Designing a nanobody against a Micromonospora violae DNA-binding protein

The target is a sigma factor-like helix-turn-helix DNA-binding protein from Micromonospora violae.

Target sequence: MDQNLRVLRPDDTTELHVALLQALATLPVRDQAIVVLRHWEDQSVEAVASTLDISVSVVKMQNARALTKLRTLLGQDFVRI

Starting nanobody, numbered sequentially along the chain: QVQLVETGGGLVQAGGSLRLSCATSGFTIDYYILGWYRQAPGKERELVASISPGGSTKYADSVKGRFTISRDNAKNTISLEMNSLKPDDTAVYYCNIRNPFDPDITNWGQGTQVTVSS

This is the structural model for those sequences.
Amino acid sequence: MDQNLRVLRPDDTTELHVALLQALATLPVRDQAIVVLRHWEDQSVEAVASTLDISVSVVKMQNARALTKLRTLLGQDFVRI
Amino acid sequence: QVQLVETGGGLVQAGGSLRLSCATSGFTIDYYILGWYRQAPGKERELVASISPGGSTKYADSVKGRFTISRDNAKNTISLEMNSLKPDDTAVYYCNIRNPFDPDITNWGQGTQVTVSS
Repeated sequence: MDQNLRVLRPDDTTELHVALLQALATLPVRDQAIVVLRHWEDQSVEAVASTLDISVSVVKMQNARALTKLRTLLGQDFVRI
Repeated sequence: QVQLVETGGGLVQAGGSLRLSCATSGFTIDYYILGWYRQAPGKERELVASISPGGSTKYADSVKGRFTISRDNAKNTISLEMNSLKPDDTAVYYCNIRNPFDPDITNWGQGTQVTVSS
């Protein structure tokens, strides 16, 4: 096998990265912020609520809605991410 | 296949330093939460340190200021720099990757023994 495939390089995952960014861009702006803080930055629901000055229950609800949409848009690729 | 291989463990005297390394293959680490966990005999496995895809770090209270997690996305490696080691740090250390959107999707390394003597 060619050496250019020996490690998962950005080129090997470019389509997944683009798909994730495109899917994120379809979310409402606050949902995007919640998803980024919760999952990309691995912050707690409480920390996100404090940072965005919204209730914990809004964070939980909008995070769940956003993940459902991302799972729908990415399908099997979502499991691979 | 996703593979994680830890290296760098061993025997060290209290106050010493070690650097653990985790070589990963079969995926791009850029998009995952990366971590080091440890398990001492008779204890549950516990988080030592993690680093998010965005670069945010978390540390167990018992290791703050002494341990540093880092990632090298180009080399597909995860590192744990351990300074000021104490006998209580004695454990098997495991490298971990975890899907940021689904914590049930995770992979573990085989572990490397760290023994800190008095």

Every structure and outcome here is a computed prediction, and none has been measured.

What happens when the binder's CDR3 takes P100R and F101P together? In the parent, the best design so far, P100 lies against the target's H39 and hydrogen-bonds to it through the backbone, while F101 sits among target L20, H39, L67, F78 and I81. Predicted binding is weaker, and the variant has no dependable placement. Losing an aromatic ring from a largely hydrophobic site is a plausible cause, though either edit could be responsible.

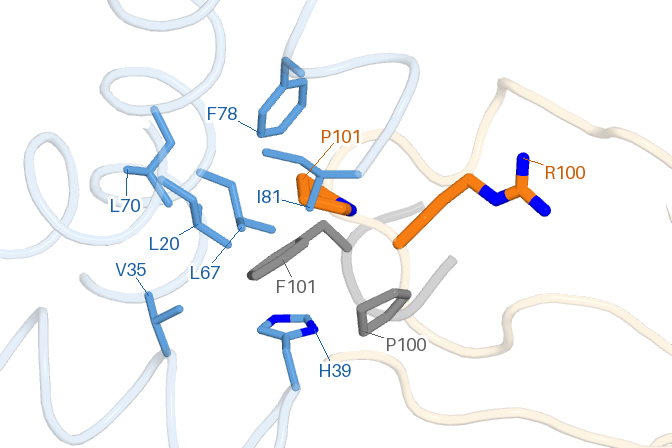
P100R and F101P near target L20, H39, L67, F78 and I81, with old side chains gray, new ones orange and target residues blue. Here and below, any dashes link polar atoms that lie close in one sampled model; the discussion ignores those that don't recur across predictions.

How does the binder take to F27R and F101R? F27, in CDR1, only grazes target L8, whereas F101 occupies that hydrophobic site. This variant is predicted to bind more weakly, and its position is uncertain. Burying a charge among leucines is probably costly, but F27R may contribute too.

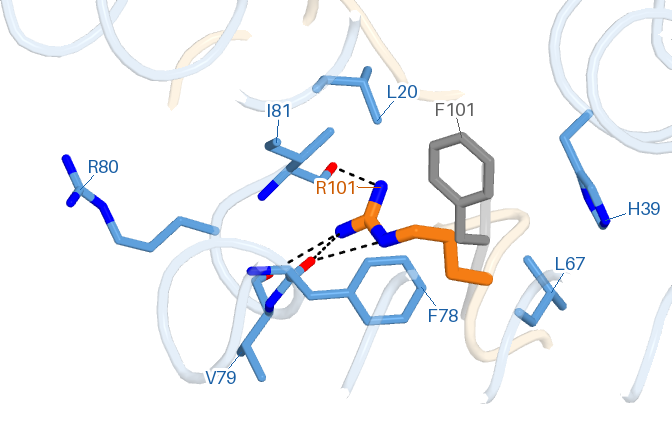
F101R with target L20, H39, L67, F78 and I81.

What does D30W do in CDR1, where the parent's aspartate has no consistent contact with the target? Predicted binding stays about the same, so the edit is not kept. The tryptophan hydrogen-bonds to target T13 and rests against T13, L16, H17 and W40, and binder N99 now meets target I81. The contacts do not explain why this added surface brings no benefit.

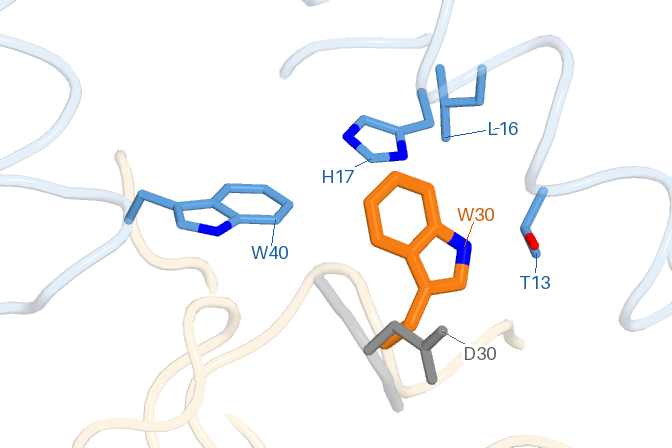
D30W with target T13, L16, H17 and W40.

How do P100F and D102F fare in CDR3? Binder P100 contacts target H39, and binder D102 just brushes target R71. There is little change in predicted binding, and the parent stays. F100 lies against target V35 and H39 without the backbone hydrogen bond, and F102 leans on R71. The binder shifts: its Y31 reaches target L20, while its F101 exchanges H39, L67 and I81 for L70 and L74. Gains and losses may simply cancel.

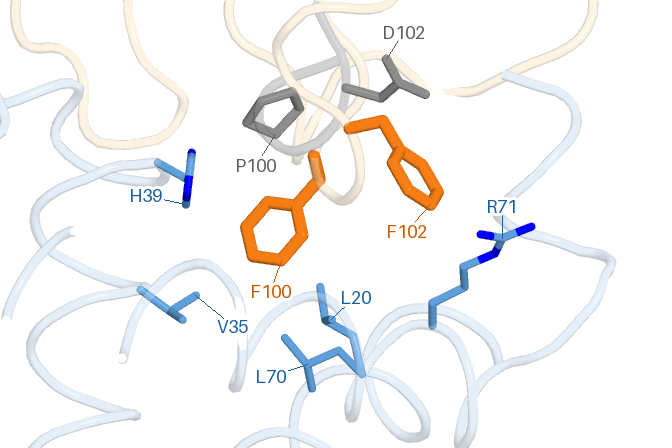
P100F and D102F with target V35, H39, L70 and R71.

What about K58Q with F101G? K58, in CDR2, forms a salt bridge with target D42 and a hydrogen bond to its backbone, and F101 fills the hydrophobic site. Weaker binding is predicted, with no reliable arrangement of the complex. Glutamine lacks the charge and glycine lacks the ring, so either loss could account for it.

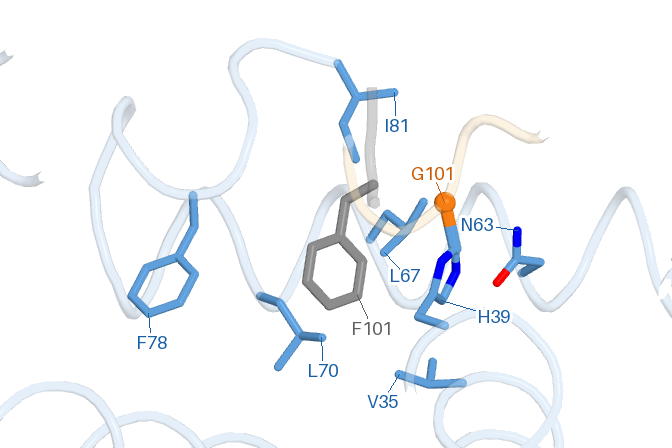
F101G with target H39, L67, L70, F78 and I81.

Where do G26R and D30F lead, at CDR1 positions that make no lasting contact in the parent? Predicted binding is essentially unchanged, and neither edit is retained. R26 touches target L5, F30 meets target H17 and W40, and binder Y31 picks up target L20. As with tryptophan, a ring at position 30 finds the target without an evident return.

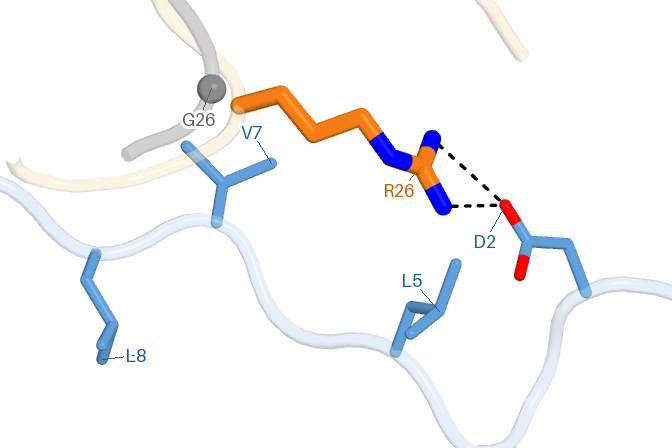
G26R with target D2, L5, V7 and L8.

What follows from I33H and K58R? Binder I33, in CDR1, rests against target D42, the same aspartate that pairs with binder K58. Predicted binding is stronger, and this variant becomes the parent. H33 stays against D42 and adds a hydrogen bond to the backbone of target H39, while R58 preserves the lysine's interactions.

The binder also shifts. Its S56 and N99 now hydrogen-bond to the backbones of target E41 and F78 respectively, its P100 trades packing against H39 for I81, and its R98 loses a salt bridge to D42. Histidine may suit this polar spot better than isoleucine, but the edits cannot be credited separately.

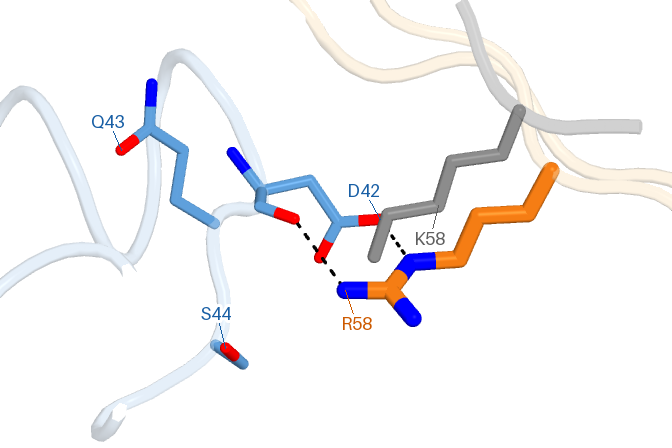
K58R with target D42, Q43 and S44.

What does P100I do on its own? In the new parent, binder P100 touches target I81 and keeps its backbone hydrogen bond to H39. The prediction is for stronger binding, and the edit is carried forward. I100 nestles against target H39, W40 and I81 and forms a backbone-to-backbone hydrogen bond with I81, although binder F101 gives up a contact with W40. Unlike proline, isoleucine has a backbone NH to donate. Phenylalanine has one too and brought no gain alongside D102F in the earlier parent, so the fit of the branched side chain may also matter.

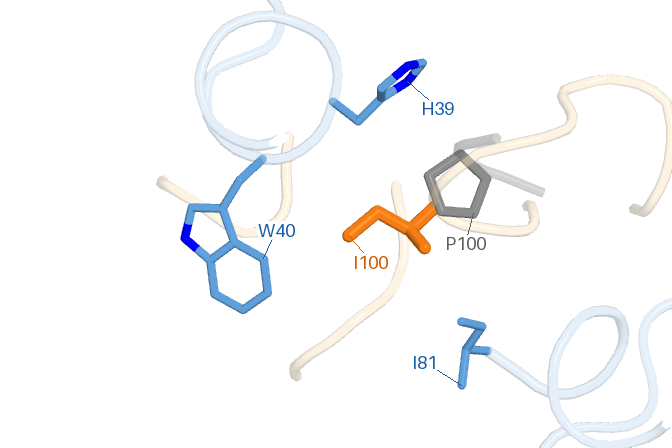
P100I with target H39, W40 and I81.

How does the binder respond to Y32N and G54A? Y32, in CDR1, touches target L8, R80 and I81 and hydrogen-bonds to the R80 backbone. G54, in CDR2, makes a backbone-to-backbone hydrogen bond with target W40. Together the edits strengthen predicted binding, and both pass into the parent. N32 hydrogen-bonds to the I81 backbone, and A54 keeps the W40 bond while adding contact with W40 and E41. The binder moves, bringing its I105 against target F78. The methyl group may fill a small gap and the shorter asparagine may permit the move, but their shares are unknown.

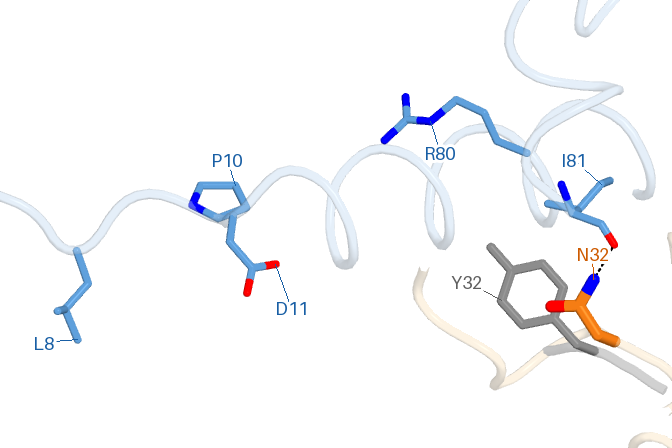
Y32N with target L8, R80 and I81.

What comes of A54Y, given that the binder's alanine lies against target W40 and E41 and bonds to the W40 backbone? Predicted binding is much weaker. Y54 still touches W40, but the backbone bond and E41 contact disappear. Binder Y31 leaves W40, N32 loses its bond to I81, and R58 loses its salt bridge to D42. New contacts from binder R98 to D42 and F101 to W40 do not compensate. The ring is probably too bulky for a spot that accommodates glycine or alanine.

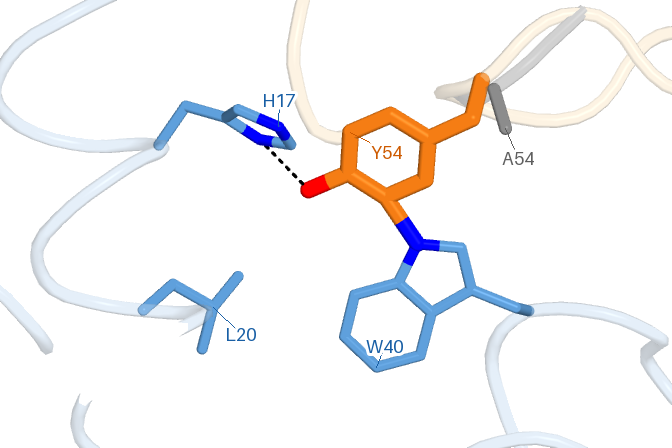
A54Y with target H17, L20 and W40, the old binder laid onto the new pose.

What is the effect of R98I, when this CDR3 arginine now makes only glancing contact with target D42 and I81? The variant is predicted to bind far more weakly and cannot be placed with confidence. The parent's contacts do not explain this. The arginine might support the loop's shape or supply useful positive charge near D42.

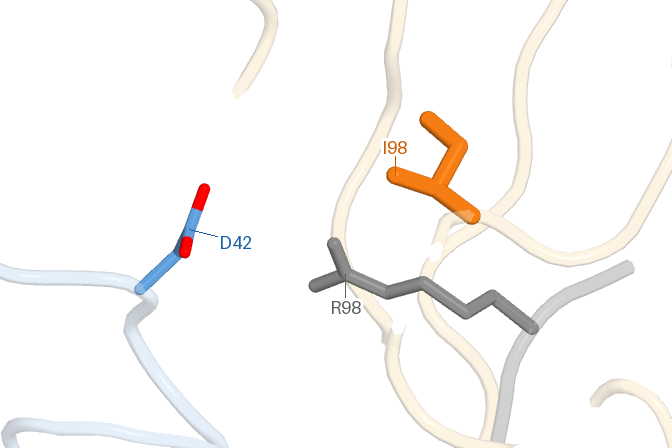
R98I with target D42, the variant laid onto the parent's pose.

How do H33R and P53V work out? Binder H33 bonds to the backbone of target H39 and touches D42, and P53, in CDR2, lies against target W40. Predicted binding becomes much weaker. R33 gains a salt bridge to D42 but loses the H39 bond. V53 still meets W40, yet binder A54 no longer packs there and binder N99 parts from I81. The longer arginine or the loss of proline's rigidity could disturb the fit; either way, a new salt bridge is no guarantee of improvement.

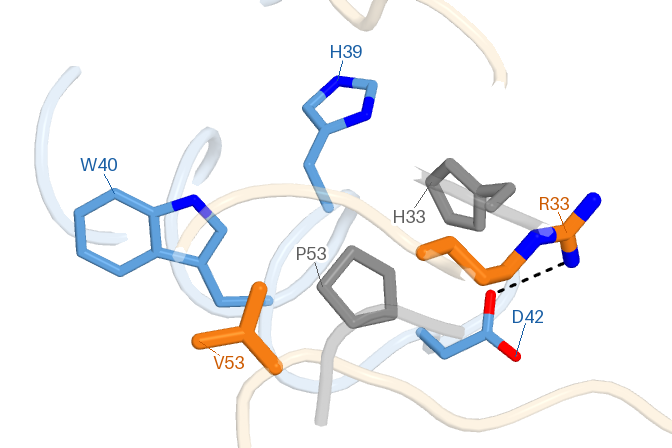
H33R and P53V with target H39, W40 and D42.

What does N99D change in CDR3? The binder's asparagine hydrogen-bonds to the backbone of target F78 and rests against I81. Far weaker binding is predicted, without a trustworthy model of the complex. Aspartate is nearly the same shape, but it is charged and lacks the amide NH2 that probably donates this hydrogen bond.

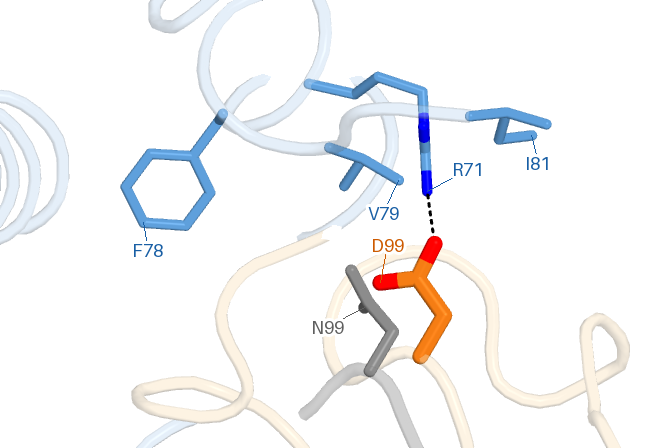
N99D with target R71, F78, V79 and I81.

And F101V by itself? Binder F101 is now surrounded by target L20, V35, H39, L67, L70, F78 and I81. This edit greatly weakens predicted binding and leaves the binder's position unresolved. Valine is hydrophobic but probably too short to fill the site. Here the effect belongs to position 101 alone, and it agrees with the paired variants carrying proline, arginine or glycine there.

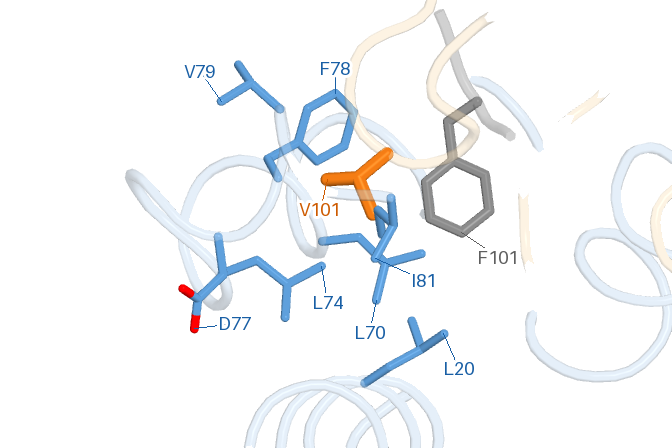
F101V with target L20, L70, F78 and I81, the variant laid onto the parent's pose.

What results from Y31L and P53M? Binder Y31, in CDR1, hydrogen-bonds to target H17 and contacts H17, L20, W40 and I81, while binder P53 sits against W40. Predicted binding is far weaker, and no convincing pose emerges. Leucine has neither tyrosine's broad ring nor its hydroxyl, and methionine may loosen CDR2. The two effects cannot be separated.

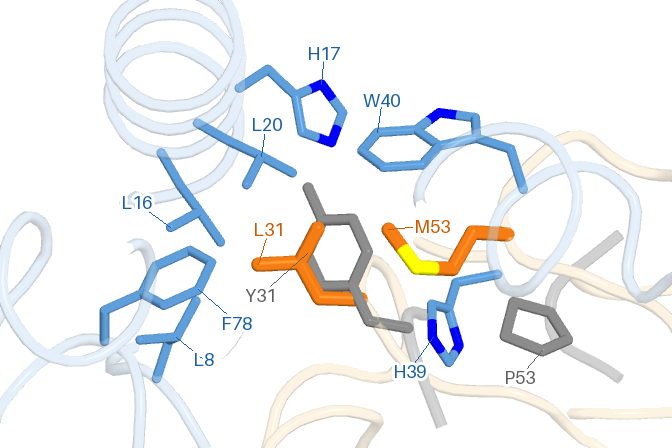
Y31L and P53M with target H17, L20 and W40.

How does N99L fare, replacing the binder asparagine that bonds to target F78 and touches I81? Predicted binding is again much weaker, with no settled placement. Leucine is uncharged and similar in size, yet like aspartate it has no side-chain hydrogen bond donor. Together these variants suggest that the amide itself matters.

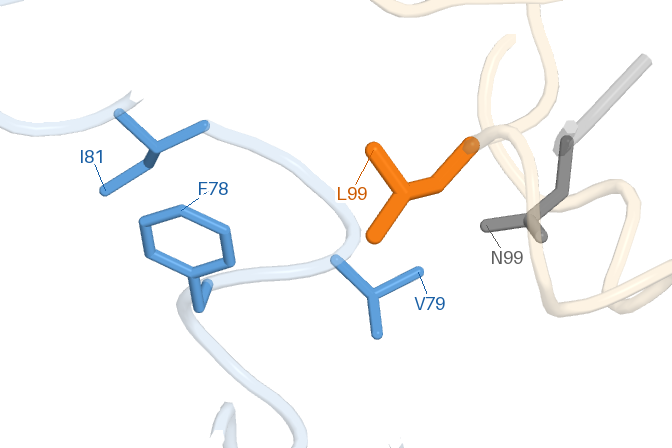
N99L with target F78, V79 and I81.

The best design overall carries Y32N, I33H, G54A, K58R and P100I. Its predicted binding is much stronger than that of the starting nanobody, and its interface is modelled with confidence.

Final sequence: QVQLVETGGGLVQAGGSLRLSCATSGFTIDYNHLGWYRQAPGKERELVASISPAGSTRYADSVKGRFTISRDNAKNTISLEMNSLKPDDTAVYYCNIRNIFDPDITNWGQGTQVTVSS

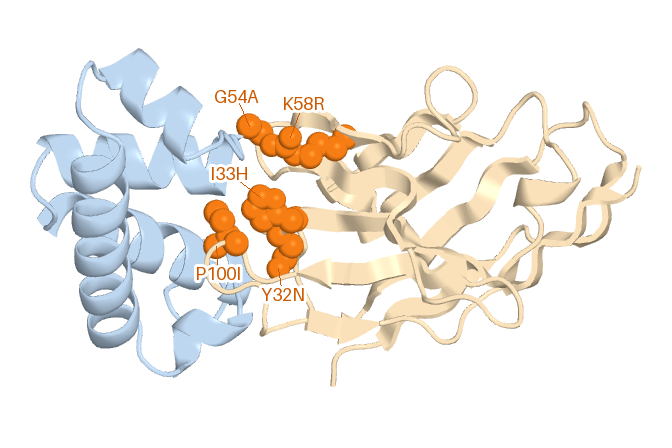
The whole final complex, with the target pale blue, the binder pale orange and side chains that differ from the start as orange spheres.

The predictions favor a binder whose CDR3 fills the target's hydrophobic site around L20, L67, L70 and F78 with phenylalanine at 101. Beside it they favor isoleucine at 100, for both packing and backbone bonding, asparagine at 99 to engage the F78 backbone, and arginine at 98 despite its sparse contacts.

Along the target's H39 to D42 stretch, the favored binder has histidine at 33, a small residue at 54 and a positive charge at 58. It has asparagine at 32 to reach target I81, and keeps Y31 and P53 against target W40, although the evidence for these positions comes mainly from paired edits.

The predictions argue against shrinking F101, putting bulk at 54, or removing the amide at 99 or the arginine at 98. Aromatic rings at 30 add contacts without a predicted gain, so this target appears to reward close fit and hydrogen bonds to its backbone more than extra surface.